Editing a minibinder against an Apea-like HEPN domain-containing protein

The target was an Apea-like HEPN domain-containing protein from Parabacteroides.

Target sequence: MYKSEDGYIRYFYRIIGQWESMETTFKSYVRVGEWFINNKKIELSRIPEEHRIGDEEVDIMFLEKAVYNSSLIYLFSQFEYYINNLRIEIEKLYAKPYEKKDCRDIIKGELGNIYRISKVSTDSSKLLKTKWHKISLYKRIRNKFVHSNGLTNEIDLVNEVLEQLENEIKIIRSNDEYFEFLLSKDFLFKIVDDMRIFLNELMKLVYENKK

Starting binder sequence: DDDDDDDDDDEEERFRIPGLMNLLMKIFVALGQKAKKGNPNVEKKVETLFIAVVAAILAYAERYGD

Co-folded model of the target and the binder:
């Protein structure tokens, strides 16, 4: 514990510090967004229904979804950015030439590049494999918010989320064909924590494999 | 999902943009904390900036998502 964990922390101190700053900012954004939405709900509750113009509840629902959707999307954009930065630092650690390979999935692409350089993959430890499985599932959920407003008709995805994330995220039936993922602050905070644990384990294994 | 014309320029811009988004996010958080203290003029500015930040994040995901 002492030797390996301390060494990688010192070597990757800039990436670790930058991630912690981003994580703090992200959690504050979600909390401010939640506060903002709760204020809107309180303001609406003070207006008698007979005086409402009719769009206020829909507007609040849109803003609430926008807070959590933008948070999830932002978080994955940051995860992509930090994995790319980590790959660059691993090139320096190993002093190896890097040849970029095309990949639609930036995260998978950079993990592949890290494997080619360091021989560390998502299978290199149980913790890394477990966290990668969860992060991959979170990304499939995120993709539904990018393309489908949080809706899915993919029963296999719904079943896997219910099996793996049962107490972390709620799913409701939207209609006969579609299910909707209901994001929450606690779920978003779980994702960023899992990402931090994944990145730290990856940095540790890469550093140890270099010696 | 289009991999036919995306060059190194798009990819560099993609990673530069998350840095700018992080700066905007920090500004939004700072204004939001001031709004929590009950200043209604700051609260309106926070709402406007929030909508702009959300729009920018969603546009980024539309262009560079997947």
């Amino acid at each position: 514990m002492y030797k390996s964990e301390d060494g990688y922390i010192r070597y990757f101190y800039r990436i670790i510090g930058q991630w912690e700053s981003m994580e703090t900012t992200f959690k504050s954004y979600v909390r401010v967004g939640e506060w903002f939405i709760n204020n809107k709900k309180i303001e609406l509750s003070r207006i008698p229904e007979e005086h409402r113009i009719g769009d206020e509840e829909v507007d609040i629902m849109f803003l609430e979804k926008a807070v959590y959707n933008s948070s999830l999307i932002y978080l994955f954009s940051q995860f992509e950015y930090y994995i790319n930065n980590l790959r660059i630092e691993i090139e320096k650690l190993y002093a190896k030439p890097y040849e970029k390979k095309d990949c639609r999935d930036i995260i998978k692409g950079e993990l592949g590049n890290i494997y080619r350089i360091s021989k560390v993959s998502t299978d290199s430890s149980k913790l890394l494999k477990t966290k990668w499985h969860k992060i991959s599932l979170y990304k499939r959920i995120r993709n539904k918010f990018v393309h489908s407003n949080g809706l899915t008709n993919e029963i296999d995805l719904v079943n896997e989320v219910l099996e793996q994330l049962e107490n972390e995220i709620k799913i409701i039936r939207s209609n006969d064909e579609y299910f909707e993922f209901l994001l929450s602050k606690d779920f978003l905070f779980k994702i960023v924590d899992d990402m931090r644990i994944f990145l730290n384990e990856l940095m540790k294994l890469v550093y140890e494999n270099k010696k | 999902d289009d991999d036919d014309d995306d060059d190194d320029d798009d990819e560099e811009e993609r990673f530069r943009i998350p840095g700018l988004m992080n700066l905007l996010m920090k500004i939004f958080v700072a204004l939001g904390q001031k709004a929590k203290k009950g200043n209604p003029n700051v609260e309106k500015k926070v709402e406007t900036l929030f909508i702009a930040v959300v729009a920018a994040i969603l546009a980024y995901a539309e262009r560079y998502g997947d």

All structures and binding effects described here were predicted by computation, and none was measured.

The first round changed lysine 36 to leucine in the binder's first helix, an edit computed to be neutral. The starting design had no reliable placement on the target. In the variant, Leu36 lay against target Trp35, a reasonable pairing of nonpolar groups, but this brought no overall advantage. The starting design remained the incumbent, the best design so far and the basis for the next edit.

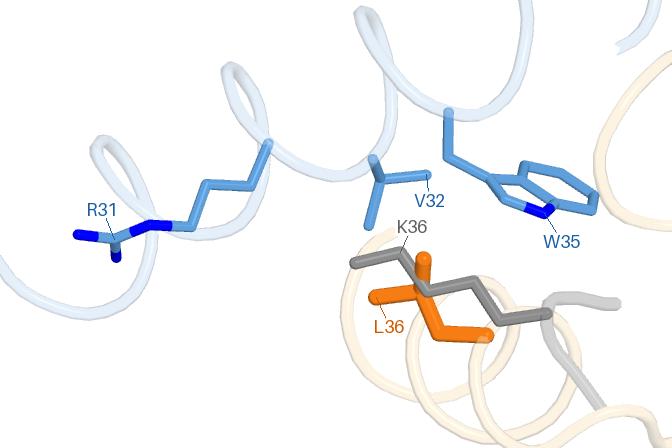
Binder lysine 36 to leucine beside target Arg31, Val32 and Trp35, with the old side chain gray, the new one orange and target residues blue. Each close-up shows one of several predicted models, with close polar atoms joined by dashes; the text follows the consensus of the predictions, so the two can differ.

Round two changed valine 53 to tryptophan in the second helix, and the calculation was indifferent. The large indole ring met target Tyr29 and Tyr74. Aromatic groups can bury considerable surface against one another, but here the contact did not yield a better design, and Val53 stayed.

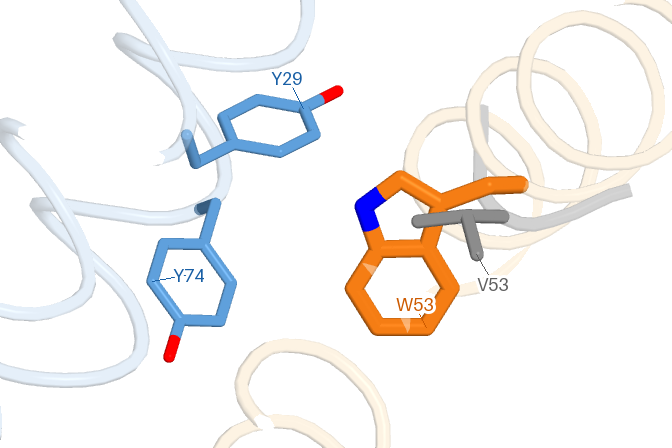
Binder valine 53 to tryptophan, with target Tyr29 and Tyr74.

In round three, phenylalanine 15 to alanine and phenylalanine 28 to methionine were together computed to make little difference. Both edits removed aromatic rings from the first helix. Since neither design could be placed reliably, the comparison said little about the value of those rings in a formed interface. Both phenylalanines were retained.

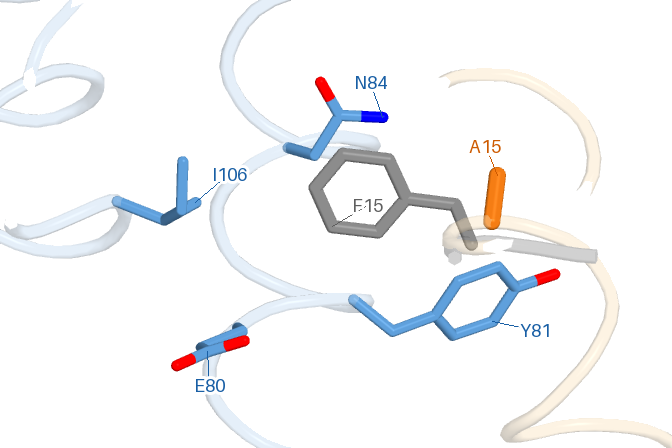
Binder phenylalanine 15 to alanine, with target Glu80, Tyr81, Asn84 and Ile106.

Alanine 35 to phenylalanine, in round four, was disfavored by the calculation. The edit put a bulky ring in place of a small, helix-favoring residue in the first helix. With no dependable model of either complex, contacts could not explain the result.

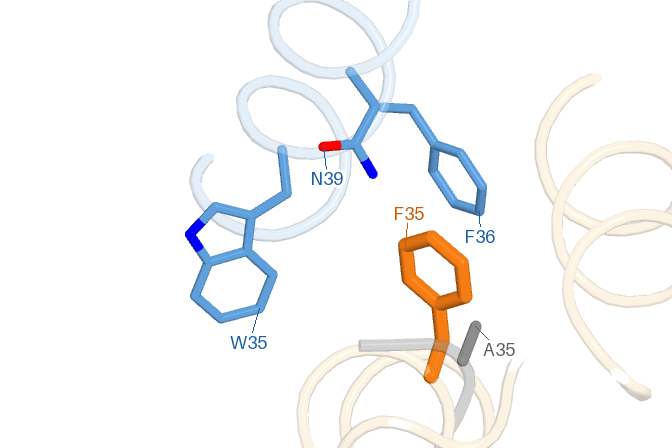
Binder alanine 35 to phenylalanine, with target Trp35, Phe36 and Asn39.

Round five changed aspartate 66 to glutamate at the binder's C terminus and was computed to be neutral. Glu66 formed a salt bridge with target Lys139, a hydrogen bond to the backbone of target Ile106, and a backbone hydrogen bond to target His147. It also pressed against target Asp105, whose like charge may have offset these attractions. The edit was not kept.

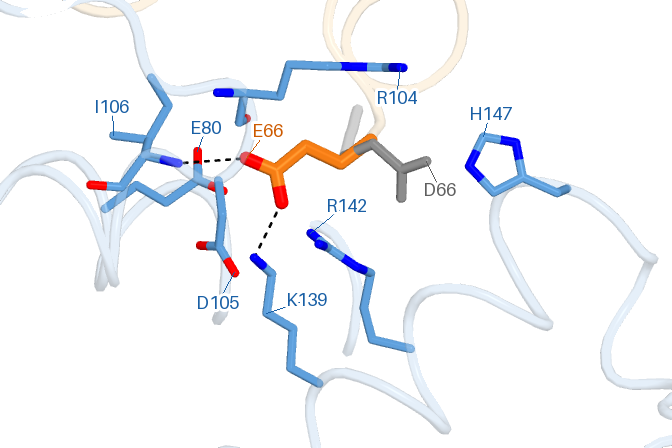
Binder aspartate 66 to glutamate, with target residues including Asp105, Ile106, Lys139 and His147.

Round six combined phenylalanine 50 to leucine with aspartate 66 to histidine, and the calculation favored the pair. The binder now adopted a defined position. Leu50, in the second helix, nestled against target Tyr29, Leu63 and Val67, while His66 lay against target Arg104 and made backbone hydrogen bonds to Lys139 and Arg142. Leucine may have fitted the nonpolar patch better than a rigid ring, but the edits were not tested separately. Both entered the new incumbent.

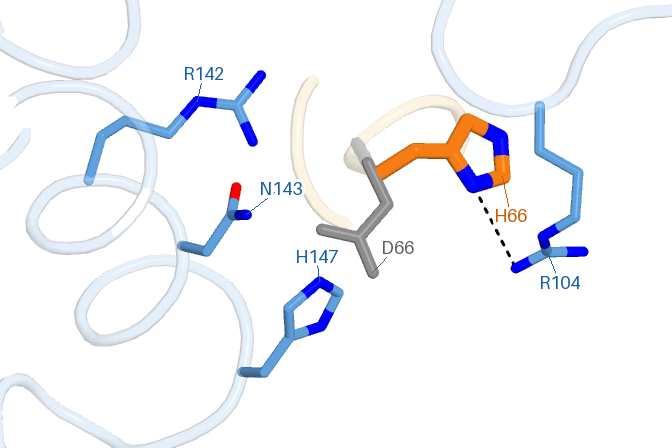
Binder aspartate 66 to histidine, with target Arg104, Arg142, Asn143 and His147.

Arginine 14 to leucine and methionine 25 to glutamine, both in the first helix, were computed in round seven to be strongly unfavorable. In the incumbent, Arg14 rested on target Ile106, and Met25 lay among target Thr25, Tyr29 and Tyr74. The variant no longer had a reliable placement and was discarded. Burying a polar amide where a flexible, nonpolar thioether had met aromatic rings was a plausible cost, although this round could not divide the blame.

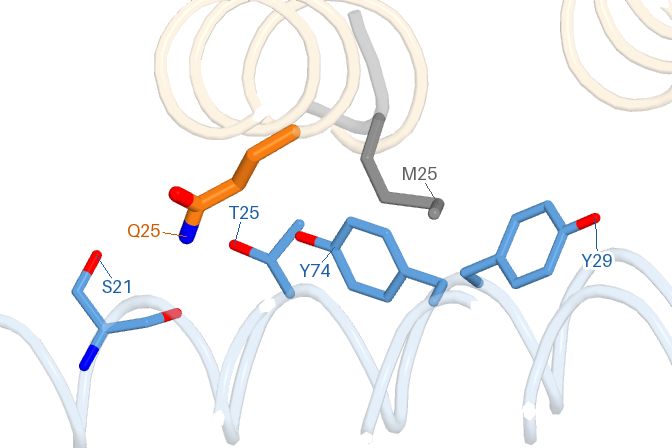
Binder methionine 25 to glutamine, superimposed on the earlier design's pose, with target Ser21, Thr25, Tyr29 and Tyr74.

Round eight paired valine 54 to isoleucine with glycine 65 to leucine and was computed to be favorable. In the second helix, Val54 had contacted target Ala66 and Ser70, and the longer Ile54 also reached Val67. In the binder's tail, Gly65 had only grazed target Arg142, Val146 and His147, whereas Leu65 settled against Arg142 and Val146. Binder His66 gained a backbone hydrogen bond to target His147, and binder Ala61 lost contact with target Val146. Added nonpolar packing at either edited site could have supplied the benefit, and both edits were carried forward.

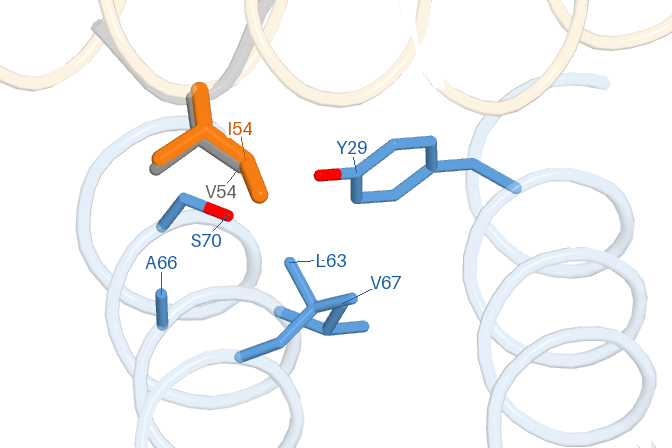
Binder valine 54 to isoleucine, with target Tyr29, Leu63, Ala66, Val67 and Ser70.

In round nine, isoleucine 17 to tyrosine was favored by the calculation. Neither side chain at this first-helix position touched the target consistently in this comparison, so the contacts left the gain unexplained. Tyr17 became part of the incumbent.

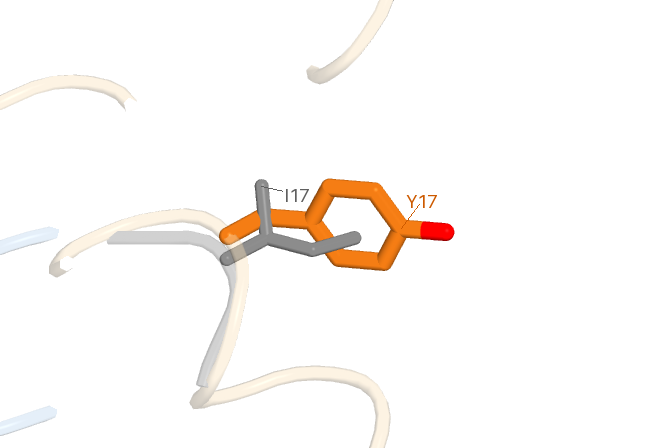
Binder isoleucine 17 to tyrosine, with no target residue near enough to be drawn.

Round ten changed glutamate 11 to valine and isoleucine 57 to tyrosine, a combination the calculation strongly disfavored. In the first helix, Glu11 had only brushed target Tyr98, and Val11 made no persistent contact. In the second, Ile57 had fitted against target Ser70, Ile73 and Tyr74. Tyr57 kept Ile73 and Tyr74 but lost Ser70, while binder Tyr60 gained contact with Ile73. The new ring may have been too large for the site, though valine's poor helix propensity could also have mattered. Neither edit was kept.

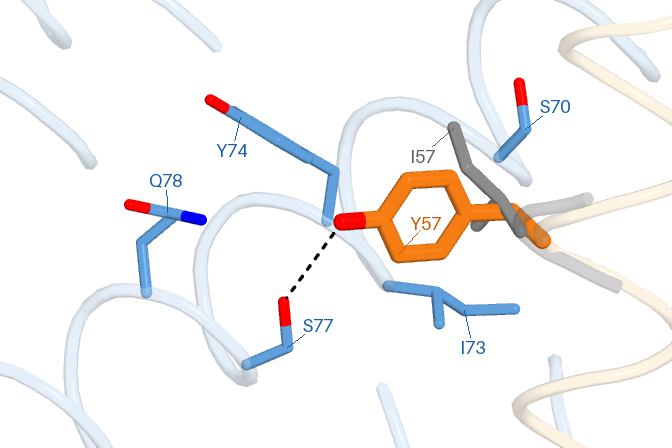
Binder isoleucine 57 to tyrosine, with target Ser70, Ile73, Tyr74, Ser77 and Gln78.

Lysine 26 to arginine and isoleucine 54 to serine followed in round eleven and were computed to be highly unfavorable. Arg26, in the first helix, leaned on target Thr25 as the lysine had. Ser54 kept contact with target Ala66 and hydrogen-bonded to Ser70 but no longer reached Val67. Elsewhere, binder Leu50 gained target Ala66, and binder Pro18 lost target Ser77. The hydrogen bond probably failed to repay the lost nonpolar packing, although a cost from the arginine could not be excluded. The incumbent stood.

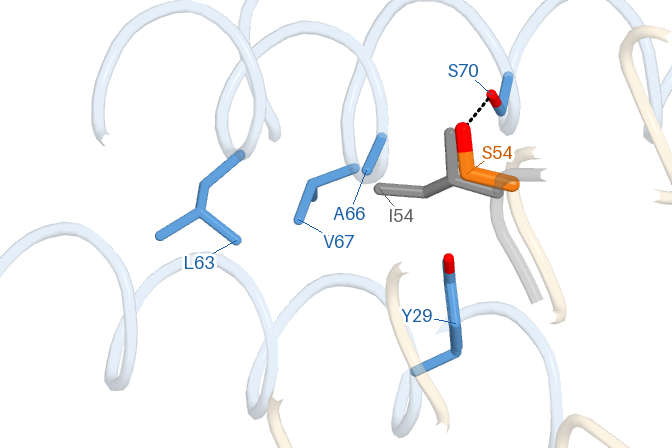
Binder isoleucine 54 to serine, with target Tyr29, Leu63, Ala66, Val67 and Ser70.

Round twelve changed isoleucine 57 to threonine, and the calculation favored it. Thr57 remained against target Ser70 and Ile73 but gave up Tyr74. Binder Pro18, Phe28 and Tyr60 gained packing with target Gln78, Gly33 and Ile73, respectively, while binder Asn22 lost a hydrogen bond to target Tyr74. Threonine is branched like isoleucine but smaller, and it may have let both helices settle closer, a reading consistent with the poor result of the variant carrying Tyr57. Thr57 was carried forward.

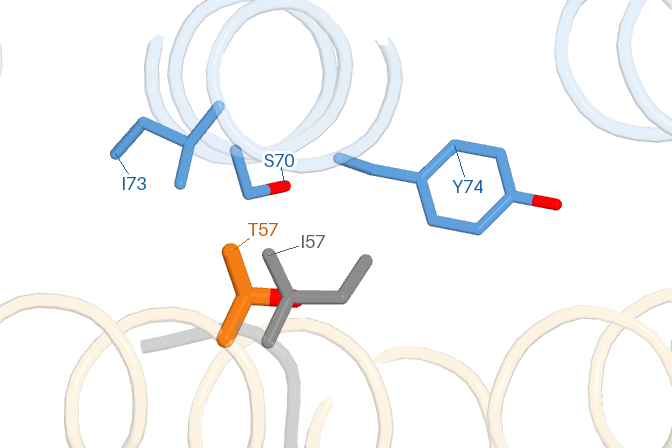
Binder isoleucine 57 to threonine, with target Ser70, Ile73 and Tyr74.

In round thirteen, phenylalanine 28 to tyrosine together with glutamate 43 to aspartate was strongly disfavored. Phe28 had covered target Tyr29, Val32 and Gly33, and Tyr28 exchanged the packing on Gly33 for a hydrogen bond to its backbone. In the second helix, binder Glu43 had lain near the target's own Glu43, whereas Asp43 merely skimmed target Phe36. Any relief of charge repulsion was apparently outweighed, perhaps by crowding from the added hydroxyl or by aspartate's weaker helix propensity. Both edits were dropped.

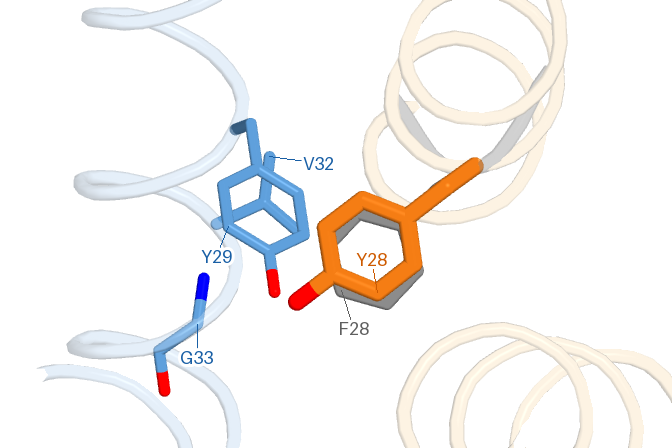
Binder phenylalanine 28 to tyrosine, with target Tyr29, Val32 and Gly33.

Proline 18 to leucine, in round fourteen, was computed to be unfavorable. Pro18, in the first helix, had sat against target Ser77, Gln78 and Tyr81, with a backbone hydrogen bond to Gln78. Leu18 kept that packing and added target Tyr74, but the hydrogen bond disappeared. Binder Asn22 regained its bond to Tyr74, yet binder Phe15, Tyr60 and Leu65 lost contact with target Glu80, Ile73 and Arg142, respectively. These scattered losses suggested that the larger side chain had shifted the binder, and proline was retained.

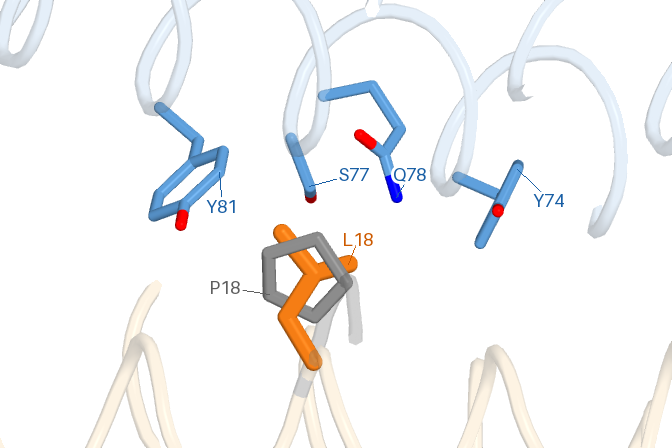
Binder proline 18 to leucine, with target Tyr74, Ser77, Gln78 and Tyr81.

Round fifteen changed aspartate 10 to lysine and threonine 48 to lysine, which the calculation neither favored nor disfavored. These positions, one in each helix, made no lasting contact with the target before or after. Making the binder less negative away from the interface appeared to matter little, and the incumbent was unchanged.

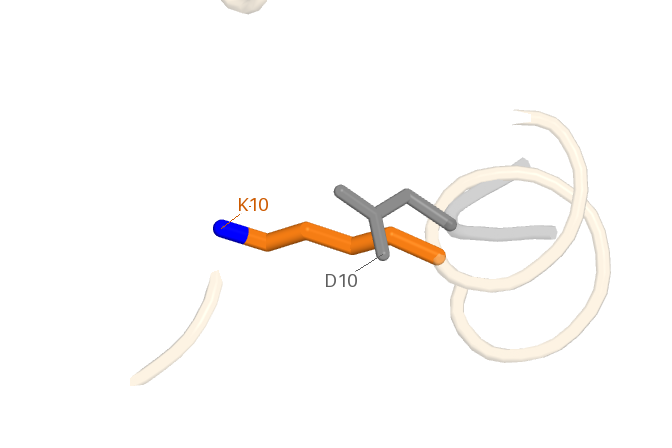
Binder aspartate 10 to lysine, with no target residue near enough to be drawn.

In round sixteen, alanine 61 to proline was computed to be strongly unfavorable. Ala61 had rested on target Ile73 from late in the second helix, and the variant could not be placed with confidence. Proline lacks the amide hydrogen needed for helical hydrogen bonding, so it probably distorted this helix and the tail beyond it. Alanine stayed.

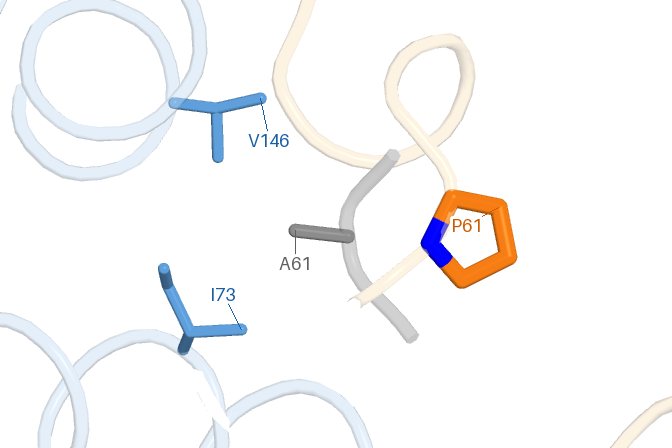
Binder alanine 61 to proline, superimposed on the earlier design's pose, with target Ile73 and Val146.

Round seventeen changed arginine 14 to leucine alone, and the calculation disfavored it. Leu14 preserved the contact with target Ile106 but lost the salt bridge that Arg14 made with target Glu80 in this incumbent, which suggested that the charge was useful. Arginine was kept. The penalty was smaller than in round seven, hinting that methionine 25 to glutamine had added to that loss, although the two rounds began from different incumbents.

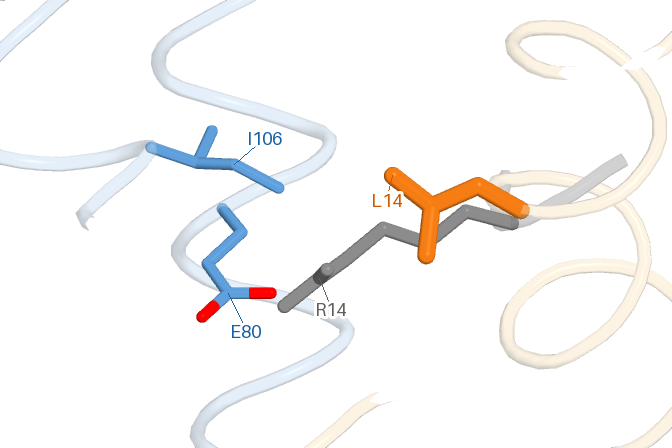
Binder arginine 14 to leucine, with target Glu80 and Ile106.

The best design overall was the incumbent from round twelve, which differed from the start by carrying Tyr17, Leu50, Ile54, Thr57, Leu65 and His66. It was computed to be far more favorable than the starting design, and its interface was predicted with confidence.

Final binder sequence: DDDDDDDDDDEEERFRYPGLMNLLMKIFVALGQKAKKGNPNVEKKVETLLIAVIAATLAYAERYLH

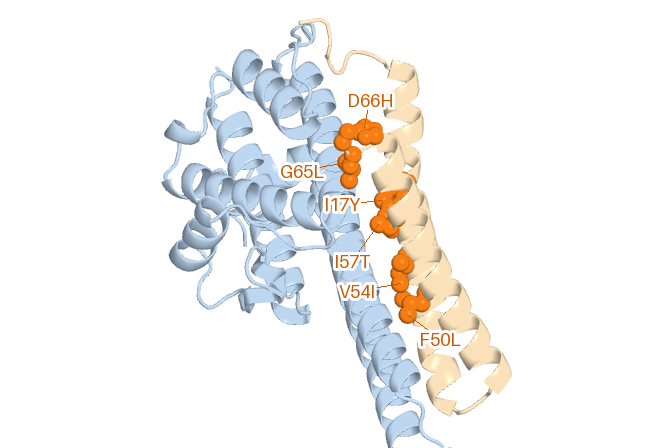
The final complex, with the target pale blue, the binder pale orange and side chains that differ from the start shown as orange spheres.

Against this target, the predictions favored two helices presenting a closely fitted, largely nonpolar face. On the binder's first helix, that meant a flexible Met25 against target Tyr29 and Tyr74, the unsubstituted ring of Phe28 over target Tyr29, Val32 and Gly33, and a compact Pro18 beside target Ser77, Gln78 and Tyr81. Binder Phe15 covered target Glu80, Tyr81 and Asn84, and binder Arg14 supplied a positive charge for Glu80. Tyrosine was favored at binder position 17 and lay against target Tyr74 and Ser77 in the final model, although its own round had not shown those contacts.

On the second helix and tail, the favored designs placed medium-sized aliphatic side chains at positions 50 and 54, over the target patch formed by Tyr29, Phe36, Leu63, Ala66 and Val67. They kept small residues, Thr57 and Ala61, against target Ile73, and set Leu65 against target Arg142 and Val146. The predictions argued against proline at binder position 61 and leucine at 14 or 18. With less certainty, because the edits came in pairs, they also argued against polar replacements at 25 and 54 and tyrosine at 28 and 57. Overall, they favored side chains sized to their sites over added bulk or hydrogen bonds gained at the expense of packing.